The starting design was a 72-residue minibinder modelled against a bacterial ribonuclease P protein component. Its second helix lay across strands and helices of the target, flanked by contacts from its first helix and a loop. All structures and effects on binding described here were computed rather than measured.

Target sequence: MLARQYRLKSSRDISRVFRTGRFGRSDSLLVKAAPNHLAYSRAVVVVSKKVDKRAVVRNRNRRRLVAELNKRWQTVRPGYDIVITVRADLAETDLAELQQQLSRSLAKAQVIAED

Starting binder sequence: DDVIDVFLEMISHANDDEAREVATEFLSDFVEVMEALRENGDDDDGMTDEEMELMKSFFQAFEDYYERRQRQ

Predicted complex (target, then binder):
Amino acid sequence: MLARQYRLKSSRDISRVFRTGRFGRSDSLLVKAAPNHLAYSRAVVVVSKKVDKRAVVRNRNRRRLVAELNKRWQTVRPGYDIVITVRADLAETDLAELQQQLSRSLAKAQVIAED
Amino acid sequence: DDVIDVFLEMISHANDDEAREVATEFLSDFVEVMEALRENGDDDDGMTDEEMELMKSFFQAFEDYYERRQRQ
Repeated sequence: MLARQYRLKSSRDISRVFRTGRFGRSDSLLVKAAPNHLAYSRAVVVVSKKVDKRAVVRNRNRRRLVAELNKRWQTVRPGYDIVITVRADLAETDLAELQQQLSRSLAKAQVIAED
Repeated sequence: DDVIDVFLEMISHANDDEAREVATEFLSDFVEVMEALRENGDDDDGMTDEEMELMKSFFQAFEDYYERRQRQ
């Protein structure tokens, strides 16, 4: 799970990400990110109701993506507020594909370092 | 109001069909994020029920407007 200080919670900060952010899309994910003027980045993961109307299904998808984001959090550039939306059910997406989609969307939003 | 400013900014850039589709998808995502944040009780800034309903109505009006134009 993401440590508390890395969790984006404020509607005001999220609105700013939407107004001024860059975005990166993959098959199942949409990432939006904007600078936050902090020494660290913050993120929130949201699952679209278009994925499933049932909250238990959306929470399963959210937990899975949060776990993968947490594993790679050290590769995320500091100083960004990041909103990640899951737009398709991840139940049948294997782990390697999920990790690739996460990497592509983060890279397109310019919040991970490339070698 | 920060919420309304998001809608106005996206509407101002929706000048062709591709831009309109992008704006519609973007605003849909914004509404869903704000709903999830409020439902979880994680909103530190405190969007009111009235502000949330206004946002949803504004998005519905935006969608209705573009649907009508696409048919004409």

At the centre, binder Phe26, Phe30 and Val33 gathered around target Phe18. Acidic binder residues surrounded this patch, pairing with target Arg12, Arg19, Arg25, Lys32, Lys49 and Arg87. Each mutant carried one or more swaps in the binder and was compared with its parent, the best design up to that point.

## Mutant 1: E32I+E39K+D42E

Binder Glu32 hydrogen-bonded to target Ser48 and the Lys49 backbone, Glu39 formed a salt bridge with target Lys49, and Asp42 rested against target Lys9. Replacing all three reduced predicted binding. The mutant could not be placed reliably, but removing two acids and adding a positive charge near target Lys49 may have been unfavorable.

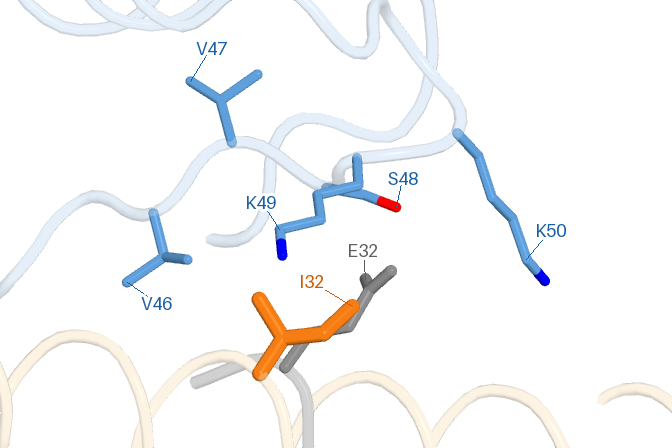
E32I beside target Ser48 and Lys49, with the old side chain gray, the new one orange and target residues blue. Only one of the repeated predictions is pictured each time, with dashes for its possible hydrogen bonds; a bond that most other predictions lack is treated as absent in the text.

## Mutant 2: M34S

Met34, on the binder's second helix, lay against target Ser11. The swap to serine was expected to hurt. No dependable pose emerged, although serine was plausibly too short to cover the surface that methionine had reached.

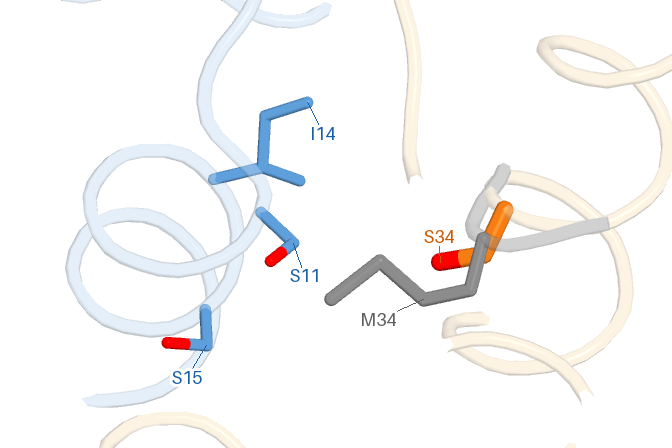
M34S with target Ser11, Ile14 and Ser15.

## Mutant 3: L37S

One turn further along, binder Leu37 touched target Lys9 and Ile14. With serine there, predicted binding was essentially unchanged, and the parent was kept. The mutant's placement was uncertain, leaving its tolerance of a small polar residue unexplained.

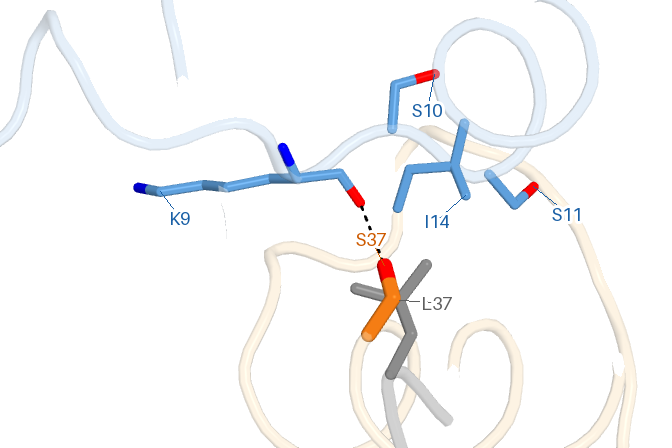
L37S with target Lys9, Ser10, Ser11 and Ile14.

## Mutant 4: D42S

Asp42 in the binder's loop leaned on target Lys9. Predicted binding fell when it became serine. Losing a negative charge near that lysine, with no compensating contact, may have mattered, but there was no trustworthy pose to confirm it.

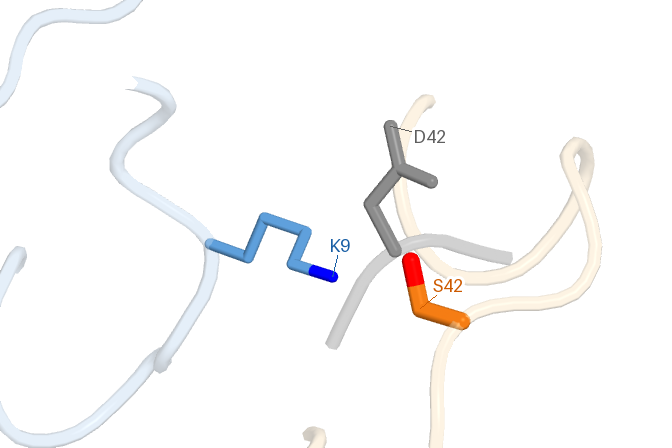
D42S beside target Lys9.

## Mutant 5: E25Q+F30R+L37M

In the binder's second helix, Glu25 paired with target Arg25 and Arg87, Phe30 covered target Ser15 and Phe18, and Leu37 met target Lys9 and Ile14. Together the swaps were expected to hurt. The new contacts could not be established; lost salt bridges or a charge in the nonpolar centre were both possible causes.

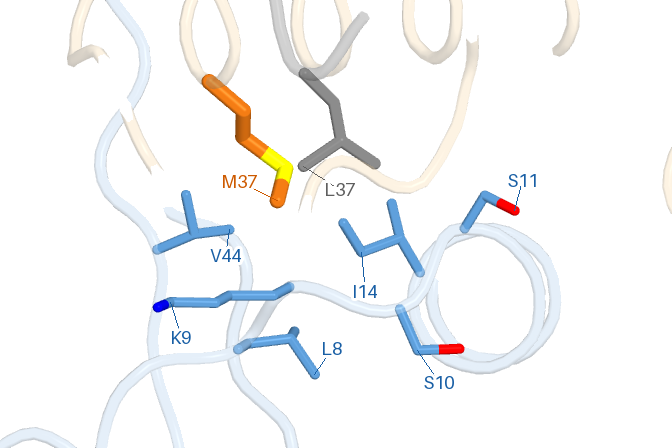
L37M among target Leu8, Lys9, Ile14 and Val44.

## Mutant 6: V3I+D29A+A36Y

Binder Val3 grazed target Ser15, Asp29 formed salt bridges with target Lys32 and Arg87, and Ala36 sat against target Val46. Predicted binding improved, and this mutant became the parent.

Binder Ala29 now nestled against target Phe18 and Thr85, while Tyr36 reached target Val46 and Arg62. Binder Ile3 made no lasting contact, and Phe26 gained one with target Leu30. Broader packing over the target's strands probably outweighed the lost salt bridges, though no swap could be credited individually.

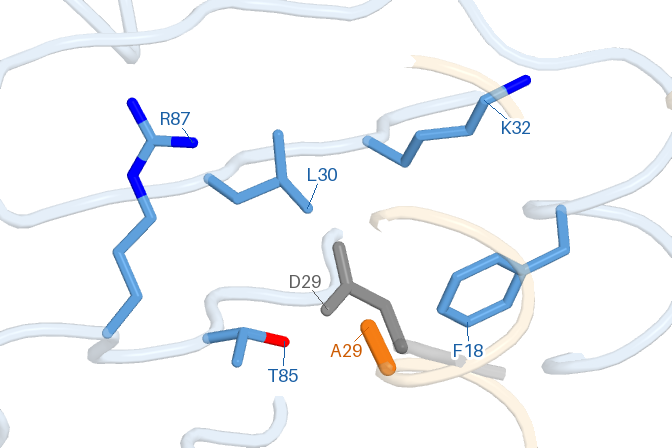
D29A with target Phe18, Lys32, Thr85 and Arg87.

## Mutant 7: V6H

Val6, on the binder's first helix, contacted target Ser15 and Phe18. Histidine left predicted binding about where it was and was not retained. It hydrogen-bonded to the backbone of target Phe18 and lay along Arg19, while binder Ile3 picked up target Ser15 and Arg19. The gains apparently only balanced what valine had supplied.

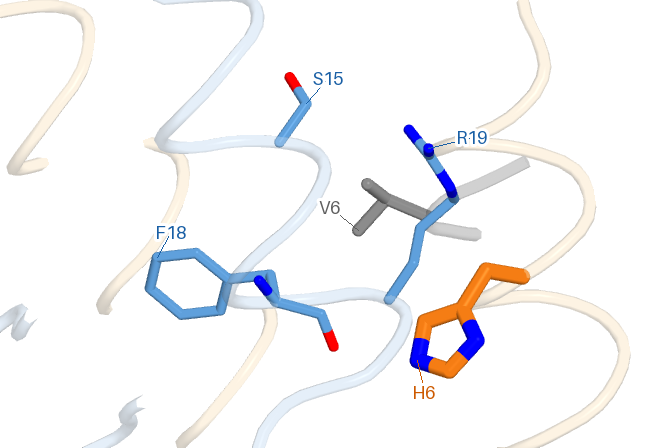
V6H with target Ser15, Phe18 and Arg19.

## Mutant 8: V22L

Early in the second helix, binder Val22 only brushed target Arg25. Leucine was expected to help and was carried forward. It settled against target Phe23 and Arg25, suggesting that one extra carbon brought a nonpolar surface within reach. Elsewhere, binder Asp42 gained a salt bridge with target Lys9, and binder Phe26 lost contact with target Phe18.

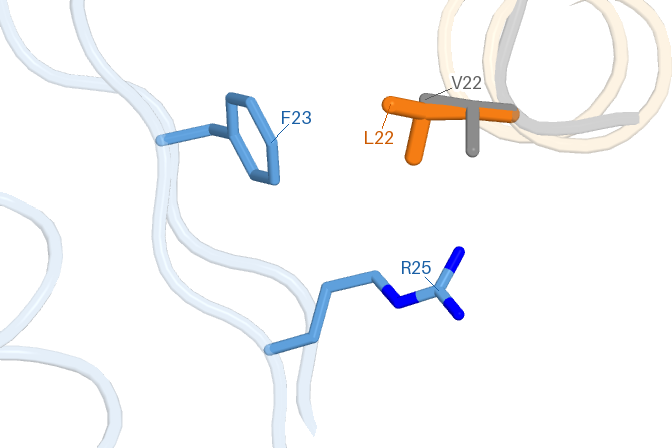
V22L beside target Phe23 and Arg25.

## Mutant 9: D44E

Binder Asp44, in the loop, had no persistent partner on the target. Lengthening it to glutamate made no appreciable difference to predicted binding, so the parent stood. Glutamate found no partner either, consistent with a swap that preserved both charge and interface.

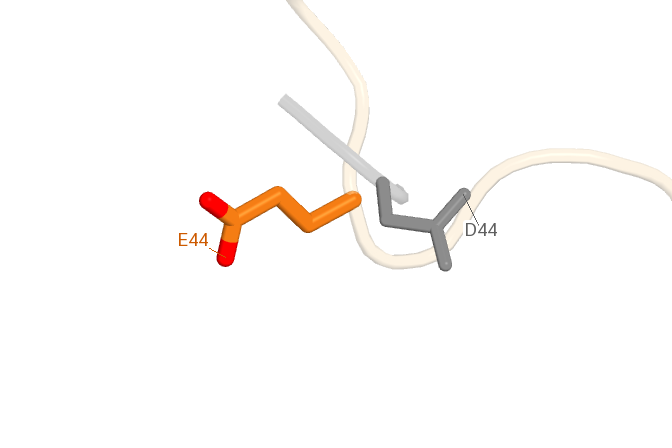
D44E, with no target residue near enough to be drawn.

## Mutant 10: M10F

Met10 on the binder's first helix made only glancing contact with target Phe18 and Lys32. Phenylalanine improved predicted binding and joined the parent. Its ring packed against both residues, probably because a broad, rigid side chain fitted the aromatic ring and the lysine's aliphatic stem better. Binder Val33 and Leu37 also gained contacts with target Val83 and Ser11, respectively.

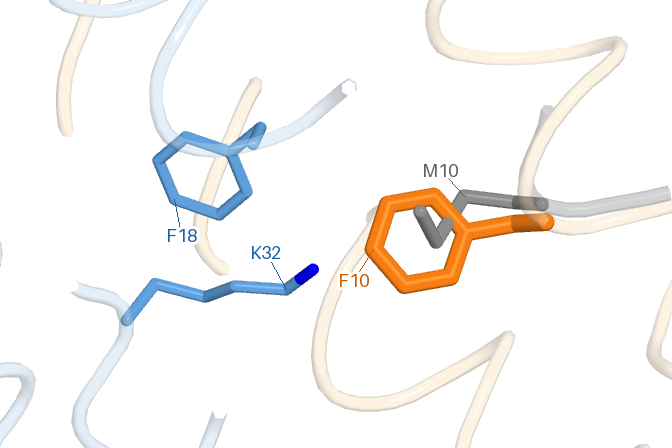
M10F beside target Phe18 and Lys32.

## Mutant 11: L22P

Binder Leu22 rested on target Phe23 and Arg25. Changing it to proline greatly reduced predicted binding. Proline scarcely reached target Arg25 and lost Phe23 altogether. Lacking a backbone amide hydrogen, it may also have disturbed the second helix.

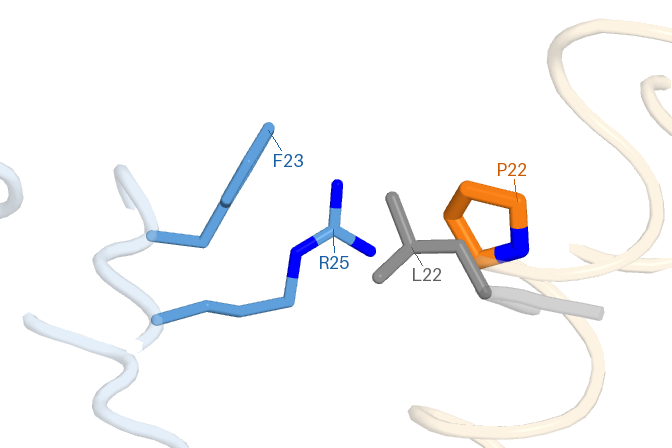
L22P beside target Phe23 and Arg25.

## Mutant 12: F26W+E35W+D45E

Binder Phe26 touched target Phe23, Leu30 and Lys32, Glu35 paired with target Lys49, and the Asp45 backbone hydrogen-bonded to target Ser11. This combination was expected to hurt substantially.

Binder Trp26 added target Phe18, and Glu45 exchanged a backbone bond for a salt bridge with target Arg12. However, binder Trp35 had no stable partner, Phe10 lost target Lys32, and Leu22 lost target Arg25. The missing salt bridge and disturbed packing may together have exceeded the gains.

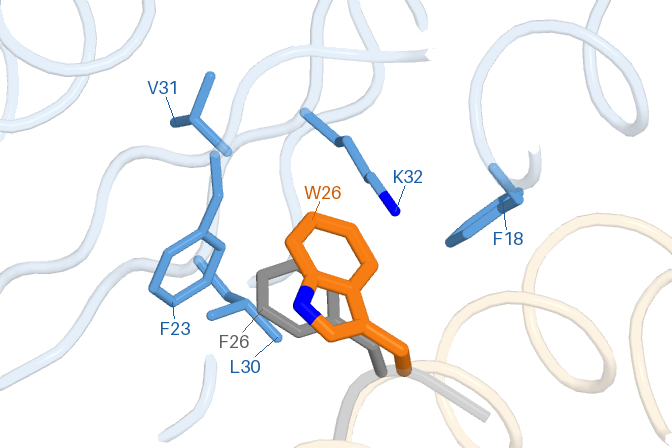
F26W among target Phe18, Phe23, Leu30 and Lys32.

## Mutant 13: D2G+F30R+D45S

Binder Asp2 touched target Ser15 and paired with Arg19, Phe30 lay over target Ser15 and Phe18, and Asp45 made backbone hydrogen bonds to target Ser11. Predicted binding dropped sharply.

Binder Arg30 kept both neighbours and hydrogen-bonded to target Ser15, but Gly2 and Ser45 largely disengaged, and binder Phe10 lost its packing. Arginine plausibly suited the nonpolar centre poorly, as suspected in mutant 5, although neither mutant isolated it.

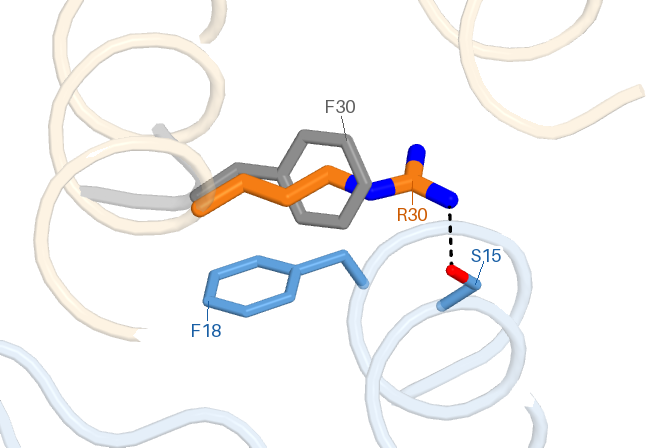
F30R beside target Ser15 and Phe18.

## Mutant 14: A29N+F30W+E32S

Binder Ala29 fitted against target Phe18 and Thr85, Phe30 against target Ser15 and Phe18, and Glu32 hydrogen-bonded to target Ser48 and the Lys49 backbone. The swaps brought a large loss in predicted binding. No reliable arrangement was found, so crowding around target Phe18 and loss of the glutamate's hydrogen bonds remained conjectures.

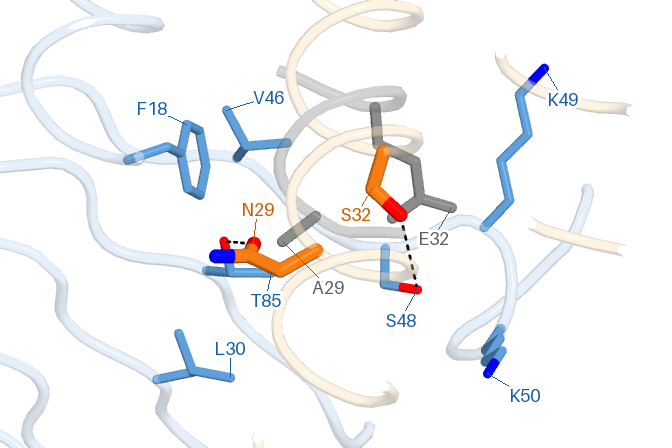
A29N+E32S with target Phe18, Ser48, Lys49 and Thr85.

## Mutant 15: F10V+G46S+M47Q

Binder Phe10 lay against target Phe18 and Lys32. In the binder's loop, Gly46 and Met47 skimmed target Ser11, the latter also Ser15. Replacing the three was expected to hurt considerably. The pose was unresolved. Valine probably could not span the space the ring had filled, but the loop swaps may have contributed.

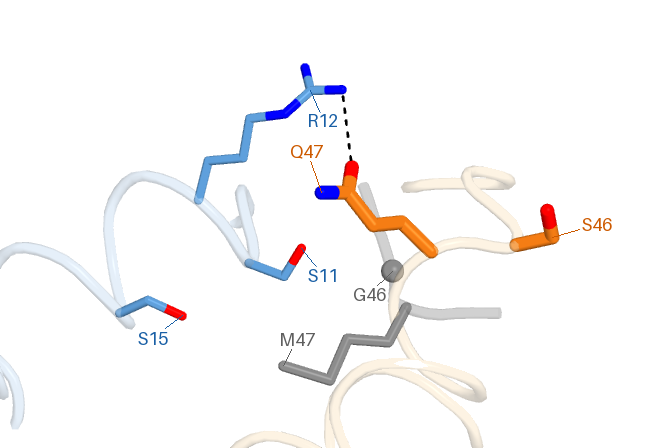
G46S+M47Q near target Ser11, Arg12 and Ser15.

## Mutant 16: V33A+D42L+D44E

Binder Val33 sat among target Ile14, Phe18, Val46 and Val83, Asp42 formed a salt bridge with target Lys9, and Asp44 had no regular partner. Predicted binding was improved, and all three swaps passed into the parent.

Binder Ala33 and Leu42 made only faint contacts, but Glu44 now lay against target Lys9 with a hydrogen bond between their backbones. Binder Phe30 gained target Ile14, Glu39 paired with target Lys49, and Asp43 bonded to the backbone of target Ser11. Because D44E alone had been neutral in an earlier parent, the benefit may have come from helix and loop settling differently together.

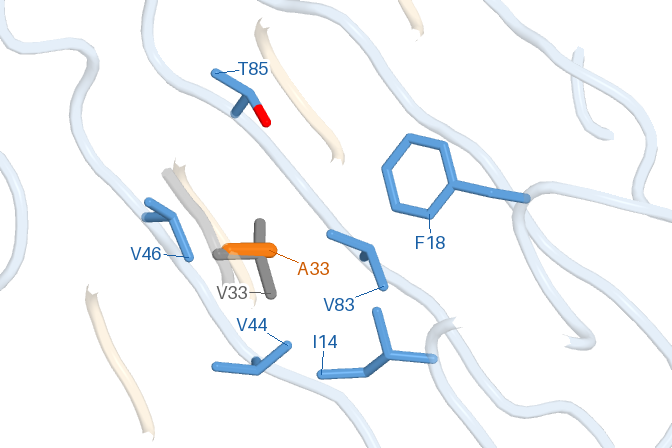
V33A among target Ile14, Phe18, Val46 and Val83.

## Mutant 17: V6H

In this parent, binder Val6 contacted target Ser15, Phe18 and Arg19. Histidine now reduced predicted binding severely. It again bonded to the backbone of target Phe18 and touched Arg19, but binder Phe10 and Phe26 both lost target Phe18, and Glu9 lost target Arg19. A swap tolerated in mutant 7 apparently conflicted with the packing that had developed since, perhaps that of Phe10 one turn away.

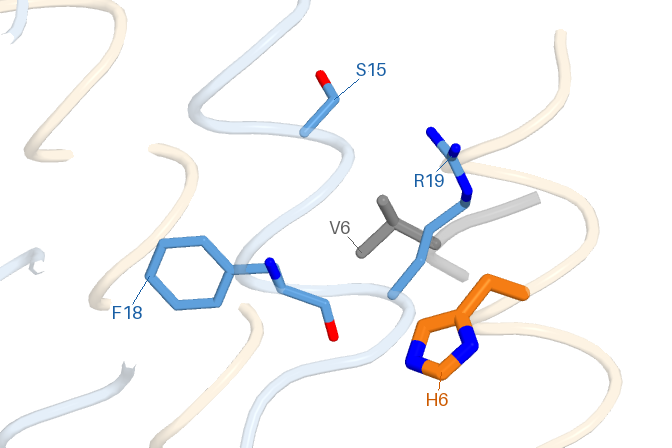
V6H with target Ser15, Phe18 and Arg19.

## Mutant 18: V6H+F26L+E32S

Binder Val6 met target Ser15, Phe18 and Arg19, Phe26 spanned target Phe18, Phe23, Leu30 and Lys32, and Glu32 bonded to target Ser48 and Lys49. Predicted binding was much reduced by these swaps.

Binder His6 repeated its earlier contacts, Leu26 lost both target aromatics, and Ser32 retained only marginal contact. Since V6H alone had been very costly in this parent, the share of the two shorter side chains was unclear.

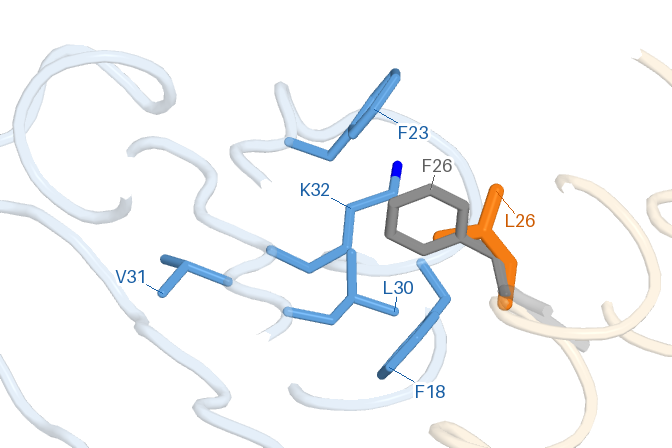
F26L among target Phe18, Phe23, Leu30 and Lys32.

## The final design and the target's preferences

The best design was mutant 16, which carried V3I+M10F+V22L+D29A+V33A+A36Y+D42L+D44E and had far better predicted binding than the start.

Final binder sequence: DDIIDVFLEFISHANDDEARELATEFLSAFVEAMEYLRENGLDEDGMTDEEMELMKSFFQAFEDYYERRQRQ

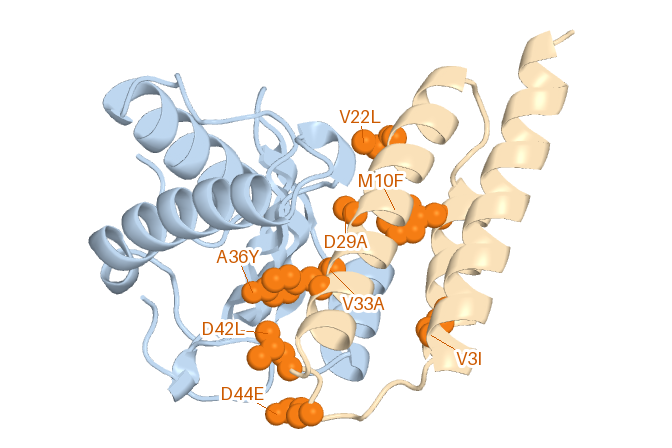
The final complex, with the target pale blue, the binder pale orange and side chains that differ from the start as orange spheres.

The predictions favored a nonpolar cluster around target Phe18, built from valine at binder position 6 and phenylalanines at 10, 26 and 30, with leucine at 22 extending it to target Phe23. Alanines at binder positions 29 and 33 and tyrosine at 36 suited the face over the target's strands, though each arrived with other swaps. Only Phe10 and Leu22 were shown to improve predicted binding individually.

Around this centre, the predictions favored acids: binder Glu25 toward target Arg25 and Arg87, and Glu32, Glu35 and Glu39 toward target Ser48 and Lys49. The binder's acidic loop at 43 to 45 followed target Lys9 to Arg12, largely through hydrogen bonds to the backbone.

Single swaps argued against proline at binder position 22, serine at 34 or 42, and histidine at 6 once the cluster was complete. Combined swaps cautioned, less directly, against arginine at 30, tryptophans in the cluster and removal of the surrounding glutamates. An added polar contact was not expected to help when it came at the expense of packing around target Phe18.